Interviewer: The target is a DUF4431 domain-containing protein from Photorhabdus: MYRRIAAGKTTEHCHEEGQKVTLDGTLLRITYSGPPNYENVENGDIPETYWVLQPDKTIGCAKGAPEWGERNFMQLVVQSKFYNEYRSLVGHRVSVTGTIMYARSGHHHTPIMLETQRIEAVK

The starting design is an 89-residue minibinder: MRITLRYTHRNRRFIMRITELDDGRLLVIVAVIRRDGSRYPVLNVVVDPRDRELVREVVEGVKDDIKRGDELAIAIARDLERILELFAR

Folding the sequences together gives this model.
Amino acid sequence: MYRRIAAGKTTEHCHEEGQKVTLDGTLLRITYSGPPNYENVENGDIPETYWVLQPDKTIGCAKGAPEWGERNFMQLVVQSKFYNEYRSLVGHRVSVTGTIMYARSGHHHTPIMLETQRIEAVK
Amino acid sequence: MRITLRYTHRNRRFIMRITELDDGRLLVIVAVIRRDGSRYPVLNVVVDPRDRELVREVVEGVKDDIKRGDELAIAIARDLERILELFAR
Repeated sequence: MYRRIAAGKTTEHCHEEGQKVTLDGTLLRITYSGPPNYENVENGDIPETYWVLQPDKTIGCAKGAPEWGERNFMQLVVQSKFYNEYRSLVGHRVSVTGTIMYARSGHHHTPIMLETQRIEAVK
Repeated sequence: MRITLRYTHRNRRFIMRITELDDGRLLVIVAVIRRDGSRYPVLNVVVDPRDRELVREVVEGVKDDIKRGDELAIAIARDLERILELFAR
């Protein structure tokens, strides 16, 4: 039995921090465990709720991004003034335009994130 | 050069690792060690120790990354500030 190496070369063009992209996927609202241990809210960690894109196509390559966390989700940075405009899109298919941002702290729960400029409904 | 500090208080464990890069900047990683032994980085940044504004932001920020007011957060921030000051010389 041979193994198949899952490399970013087979699924995509590598995304660079600062790159402007438009990605289709499902807009989710996910609660993560936050400070102080980022482990379990039941043990006293602060719950942190973020909007997250689950892209249609797995992001296979992002040089320089942290190696922890799930690469099939992208936490969204959304300006507070836009949450009411986009709220009805949560749970639905969307197209997100934004800038690739790599995680820098524990509040960044996915290694690759989007600094969000626009979210639009799609089919 | 790499400096590694470990913090244990009650049942909570953190590790801070500071690695000097070829260009004199420092890679600063602070991670909580979960019960299953996995690490979760609460801070992962490259810092120029001579950039005083960035140093101040990183040192203050790590307290919130862990938990403001927490004993471990204060201890880690203090040690980080001291180490960054040494490398700024």

How does it sit?

Designer: Its fourth strand pairs with the target's backbone at Arg104 and Gly106, while neighbouring parts meet the target's loop from Pro36 to Glu39. All structures and outcomes here are computed, not measured.

Interviewer: The first trial is R34W+D64H+K67M. Binder Arg34 hydrogen-bonds to target Tyr38's backbone and lies against Glu39, Asp64 grazes Pro35 and His107, and Lys67 rests on Pro36. Does the variant hold on more tightly?

Designer: Seemingly not; its predicted grip loosens, and no reliable pose emerges. Losing arginine beside an acidic residue may contribute.

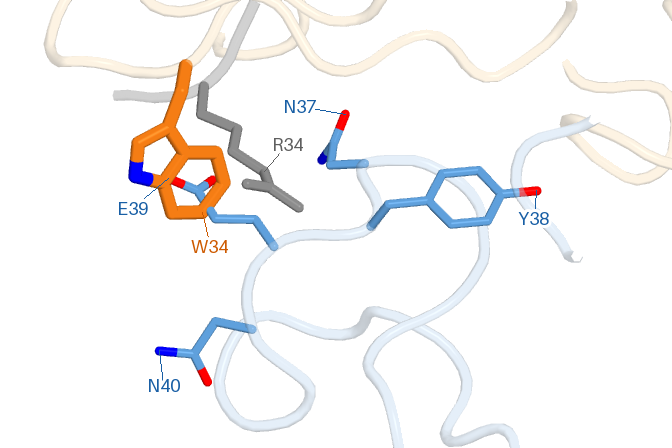
R34W overlaid on the earlier pose near target Tyr38 and Glu39, with the old side chain gray, the new orange and the target blue. Only one of the repeated predictions is pictured each time, with dashes for its possible hydrogen bonds; the discussion ignores those that don't recur across predictions.

Interviewer: Does R34L+D64Y, replacing the same arginine and aspartate, impair binding?

Designer: Yes, predicted binding is impaired, again without a dependable pose. Leucine cannot make arginine's side-chain hydrogen bond, but Asp64 changes in both trials too.

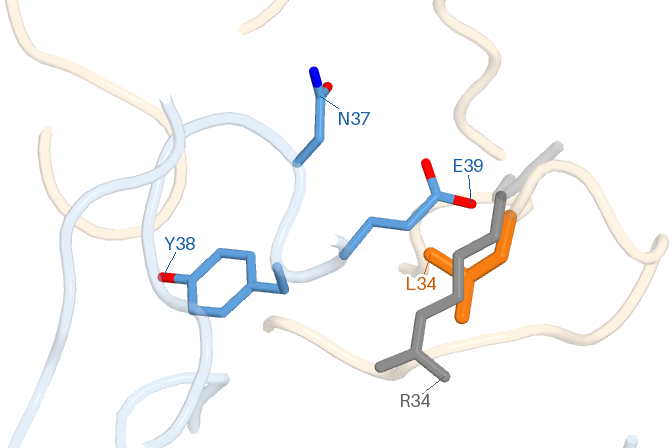
R34L beside target Asn37, Tyr38 and Glu39.

Interviewer: In V32T+Y40A+N44E, binder Val32 contacts target Asn37, and Asn44 pairs with Arg104's backbone. Binder Tyr40 packs against Tyr38, Trp68 and Gly106, and hydrogen-bonds to Gly106 and His109. How is the favourability of binding affected?

Designer: It is predicted to go down, with placement uncertain. Alanine probably leaves tyrosine's space unfilled.

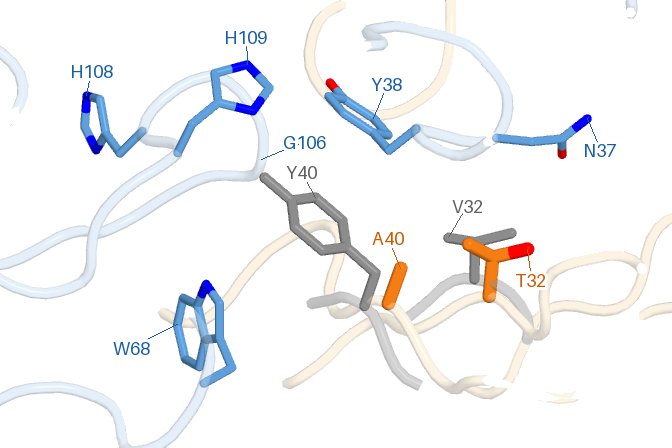
Y40A and V32T overlaid on the earlier pose near target Asn37, Tyr38 and Trp68.

Interviewer: R35G+Y40L+L43F replaces that tyrosine, binder Arg35, which forms a salt bridge with target Glu39, and Leu43, which skims target residues 104 to 106. Stronger binder, weaker or unchanged?

Designer: Weaker, in the prediction, with no trustworthy pose. Glycine lacks the charge and leucine the hydroxyl; either loss could matter.

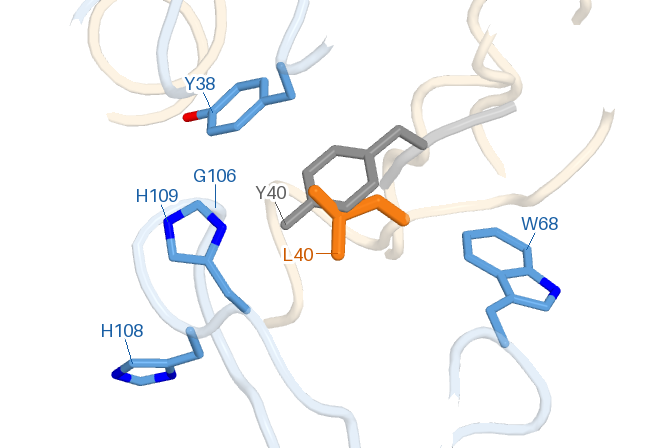
Y40L among target Tyr38, Trp68, Gly106 and His109.

Interviewer: R35N+V42S+L43Q also changes binder Val42, which packs against target Tyr38 and pairs with Gly106's backbone. Assess whether it damages binding.

Designer: It does; modelled binding suffers and the pose is unresolved. Besides removing a charge, it swaps two hydrophobic residues for polar ones, perhaps unsettling the strand.

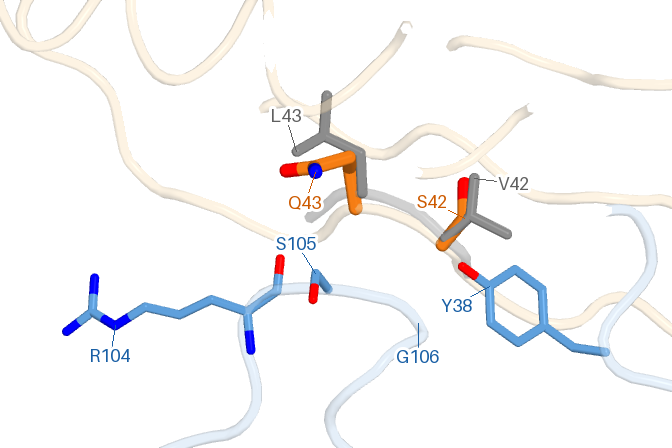
V42S and L43Q near target Tyr38, Arg104 and Gly106.

Interviewer: Binder Phe14 only brushes target Pro36 and Asn37. Does F14K hold on more tightly?

Designer: Seemingly not; its predicted grip stays similar. Lysine brushes the same residues, suggesting the ring adds little. The starting design remains the reference.

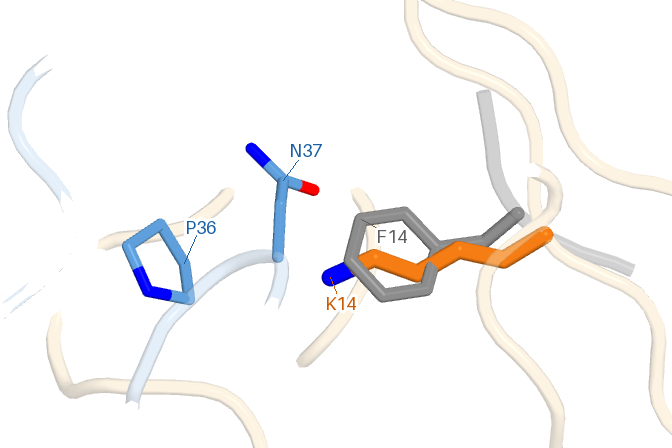
F14K beside target Pro36 and Asn37.

Interviewer: R35W+D64E+K67R alters the binder's contacts with target Glu39, Pro35, His107 and Pro36. Does it impair binding?

Designer: Yes, by the prediction, and no convincing pose appears. Two swaps preserve charge, making the lost Arg35 salt bridge a plausible but unproven cause.

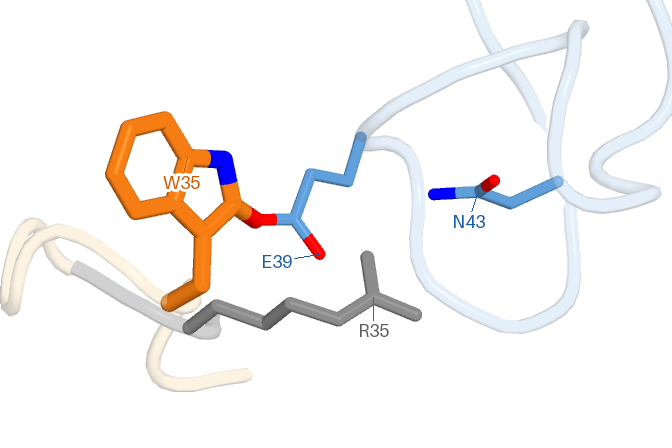
R35W near target Glu39 and Asn43.

Interviewer: Consider V42T+D65S. Binder Val42 lies against target Tyr38, and Asp65's backbone hydrogen-bonds to that tyrosine. What happens to the favourability of binding?

Designer: It goes up in the model, making this the reference. Both positions keep their contacts, while binder Arg35 and Lys67 lose packing against target Glu39 and Pro36. The contacts don't explain the gain.

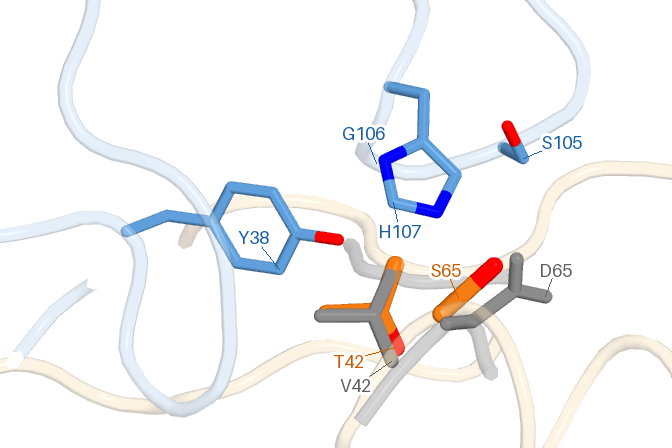
V42T and D65S near target Tyr38, Gly106 and His107.

Interviewer: F14Y+Y40A+L43Y changes two lightly touching binder residues and Tyr40, still hydrogen-bonded to target Gly106 and His109. Stronger, weaker or unchanged?

Designer: Predicted to be much weaker, with no settled pose. Alanine at 40 again accompanies a loss, suggesting a long side chain is needed, though other mutations come with it.

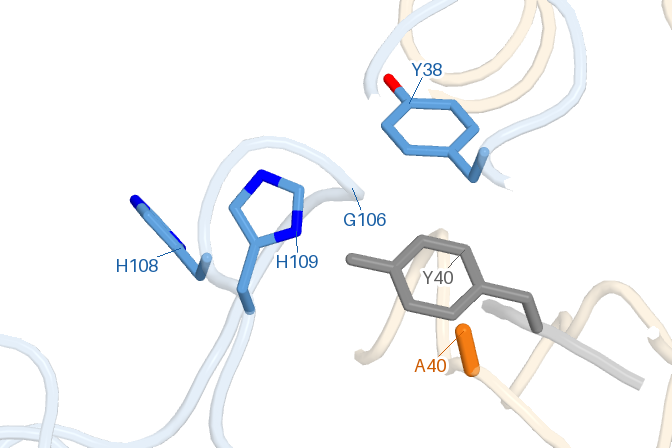
Y40A near target Tyr38, Gly106, His108 and His109.

Interviewer: T42V+E57R+K63L restores valine where binder Thr42 meets target Tyr38 and Gly106. Glu57 and Lys63, on the binder's helix, make no lasting target contact. Does it damage binding?

Designer: It doesn't; predicted binding improves, and this becomes the reference. Val42 keeps threonine's contacts, and the helix mutations stay off the interface. Binder Ala31 now packs against target Trp68, and Ser65 hydrogen-bonds to Gly106's backbone. The binder may sit better, but no single mutation earns the credit.

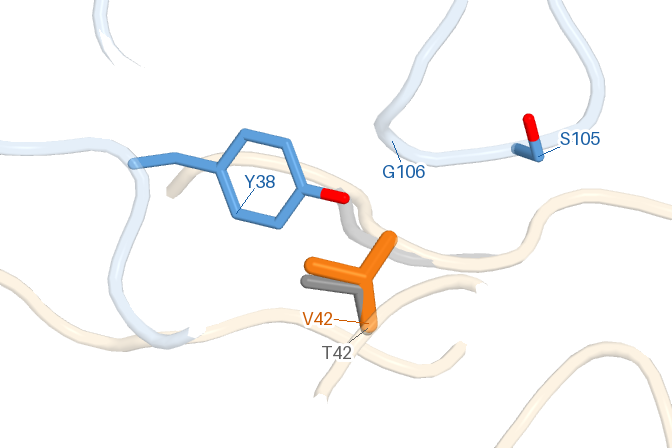
T42V beside target Tyr38, Ser105 and Gly106.

Interviewer: In R12D+P41F+N44H, binder Arg12 hydrogen-bonds to target Asn37, Pro41 rests on Trp68, and Asn44 pairs with Arg104. Is the hold tighter?

Designer: Seemingly not; the predicted grip loosens greatly, leaving the pose in doubt. Aspartate near target Glu39 could be repelled, and bulkier rings could disturb the strand pairing.

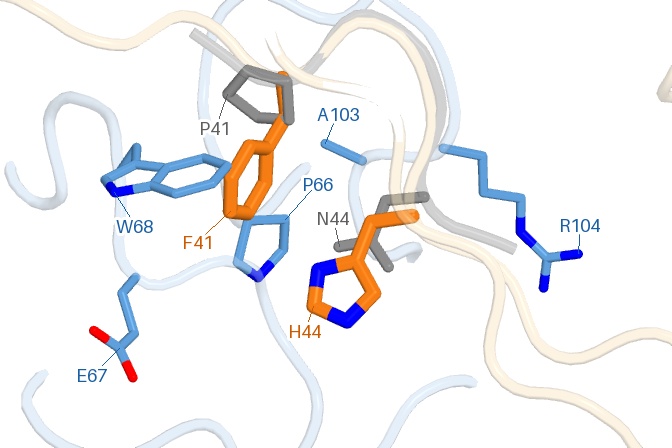
N44H and P41F overlaid on the earlier pose near target Trp68 and Arg104.

Interviewer: F14G+N44H+I66L changes that asparagine again, plus binder Phe14 and Ile66, both grazing target Pro36. Does it impair binding?

Designer: Yes, severely in the prediction, with no credible pose. His44 is shared with the previous trial, but glycine could also destabilise the binder's second strand.

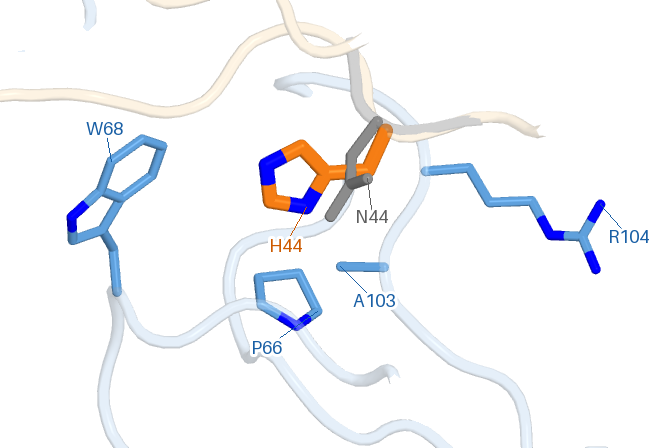
N44H overlaid on the earlier pose near target Ala103 and Arg104.

Interviewer: Take F14K+R17K+Y40R. Binder Phe14 brushes target Pro36 and Asn37, Arg17 has no stable contact, and Tyr40 engages Tyr38, Gly106 and His109. How does the favourability change?

Designer: It is predicted to rise, giving a new reference. Arg40 keeps tyrosine's contacts, packs against target Trp68 and hydrogen-bonds to His108's backbone. Lys14 hydrogen-bonds to Pro36's backbone and Asn37, while Lys17 stays clear. Binder Arg12 trades its Asn37 hydrogen bond for a Glu39 salt bridge, and Ile66 settles on Pro36, though binder Ile29 and Ala31 leave Trp68.

Arginine's long stem and hydrogen-bonding tip plausibly suit aromatic rings beside exposed backbone. F14K alone was neutral in the starting design, so its benefit here, if any, may depend on context.

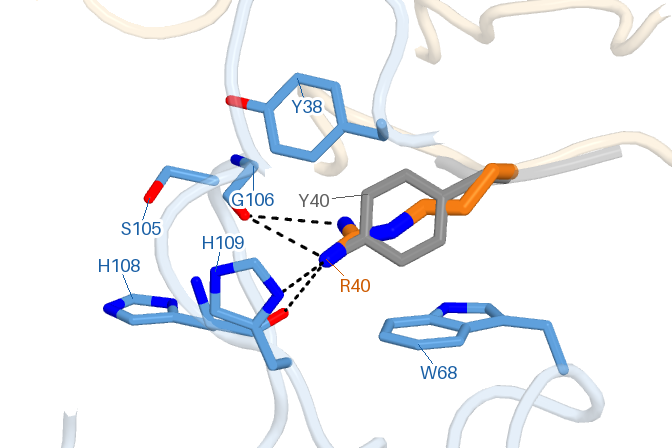
Y40R among target Tyr38, Trp68, Gly106, His108 and His109.

Interviewer: R40M+S65A+K67L replaces that arginine, binder Ser65, hydrogen-bonded to target Tyr38 and Gly106, and Lys67, now just skimming Pro36. Stronger, weaker or unchanged?

Designer: Far weaker, as modelled. Met40 keeps the packing but none of the hydrogen bonds. Ala65 retains only its backbone bond to target Tyr38, and Lys14 loses its bond to Pro36, against which Leu67 now packs. Hydrophobic contact apparently cannot replace this polar network.

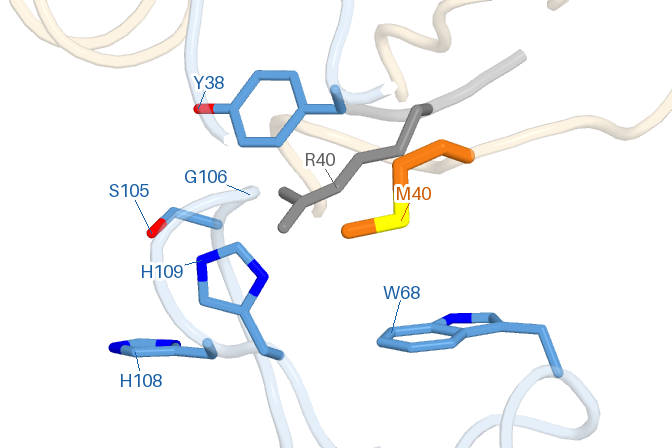
R40M among target Tyr38, Trp68, Gly106, His108 and His109.

Interviewer: K67G alone removes the binder side chain skimming target Pro36. Assess whether it damages binding.

Designer: It doesn't; computed binding improves, and this is now the reference. Gly67 makes no lasting contact, so contacts offer no explanation. Glycine may ease the turn after the helix.

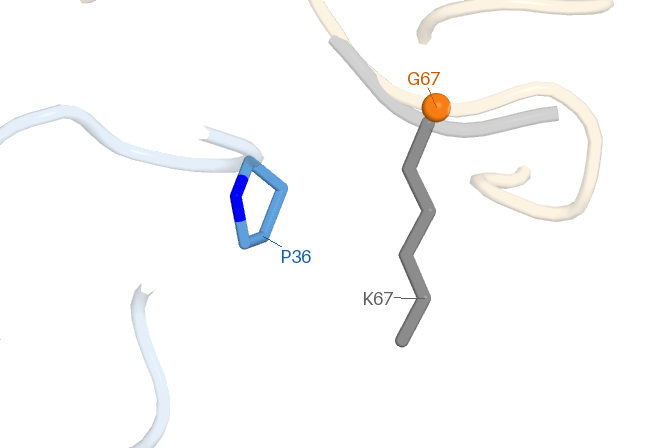
K67G near target Pro36.

Interviewer: In R35F+R40E+N44P, binder Arg35 contacts target Glu39, Arg40 hydrogen-bonds to Gly106, His108 and His109, and Asn44 pairs with Arg104. Does it hold on more tightly?

Designer: Seemingly not; the predicted grip is far looser, with no reliable pose. Glutamate cannot donate arginine's hydrogen bonds, and proline lacks the backbone NH used in strand pairing. Either could contribute.

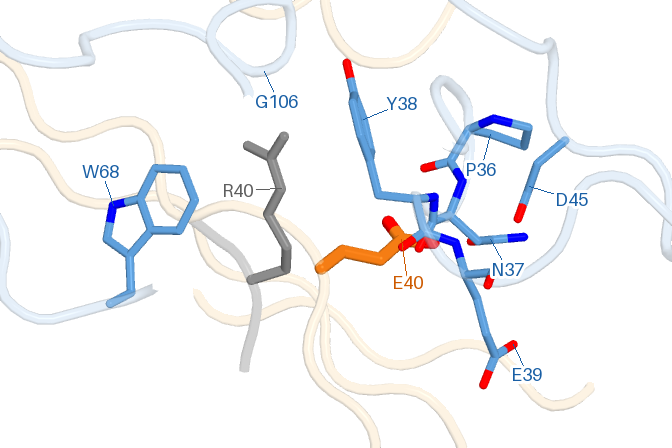
R40E overlaid on the earlier pose near target Tyr38, Trp68 and Gly106.

Interviewer: Which design is best overall?

Designer: The one carrying F14K+R17K+Y40R+E57R+K63L+D65S+K67G. It has a confidently modelled interface and is predicted to bind far better than the start.

Its sequence is: MRITLRYTHRNRRKIMKITELDDGRLLVIVAVIRRDGSRRPVLNVVVDPRDRELVRRVVEGVLDSIGRGDELAIAIARDLERILELFAR

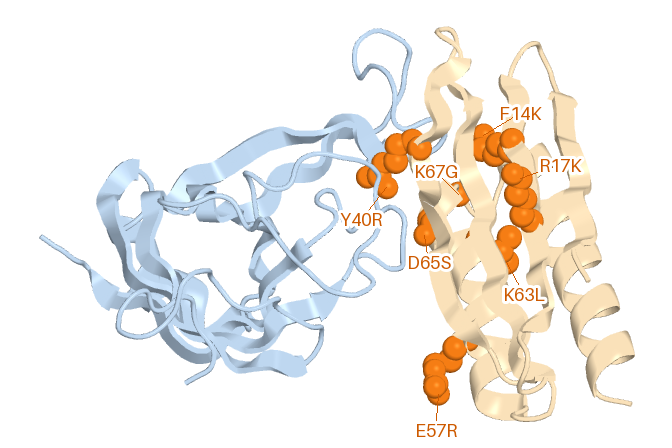
The final complex, with the target pale blue, the binder pale orange and side chains differing from the start as orange spheres.

Interviewer: What does this target want from a binder?

Designer: The predictions favor a strand pairing with target Gly106 and Arg104 through binder Val42 and Asn44, with Pro41 against Trp68. Binder position 40 appears to need a long side chain that both packs and donates hydrogen bonds, such as arginine or tyrosine.

Along the target's Pro36 to Glu39 loop, they favor basic residues at binder positions 12, 34 and 35, lysine at 14, and hydrophobic Val32 and Ile66. Binder Asp64 and Ser65 add hydrogen bonds to target His107, Tyr38 and Gly106, and glycine suits 67.

They argue against stripping away those arginines, putting small, acidic or purely hydrophobic residues at 40, or disrupting the pairing strand. Those warnings rest on combined mutations, so each position's share remains uncertain.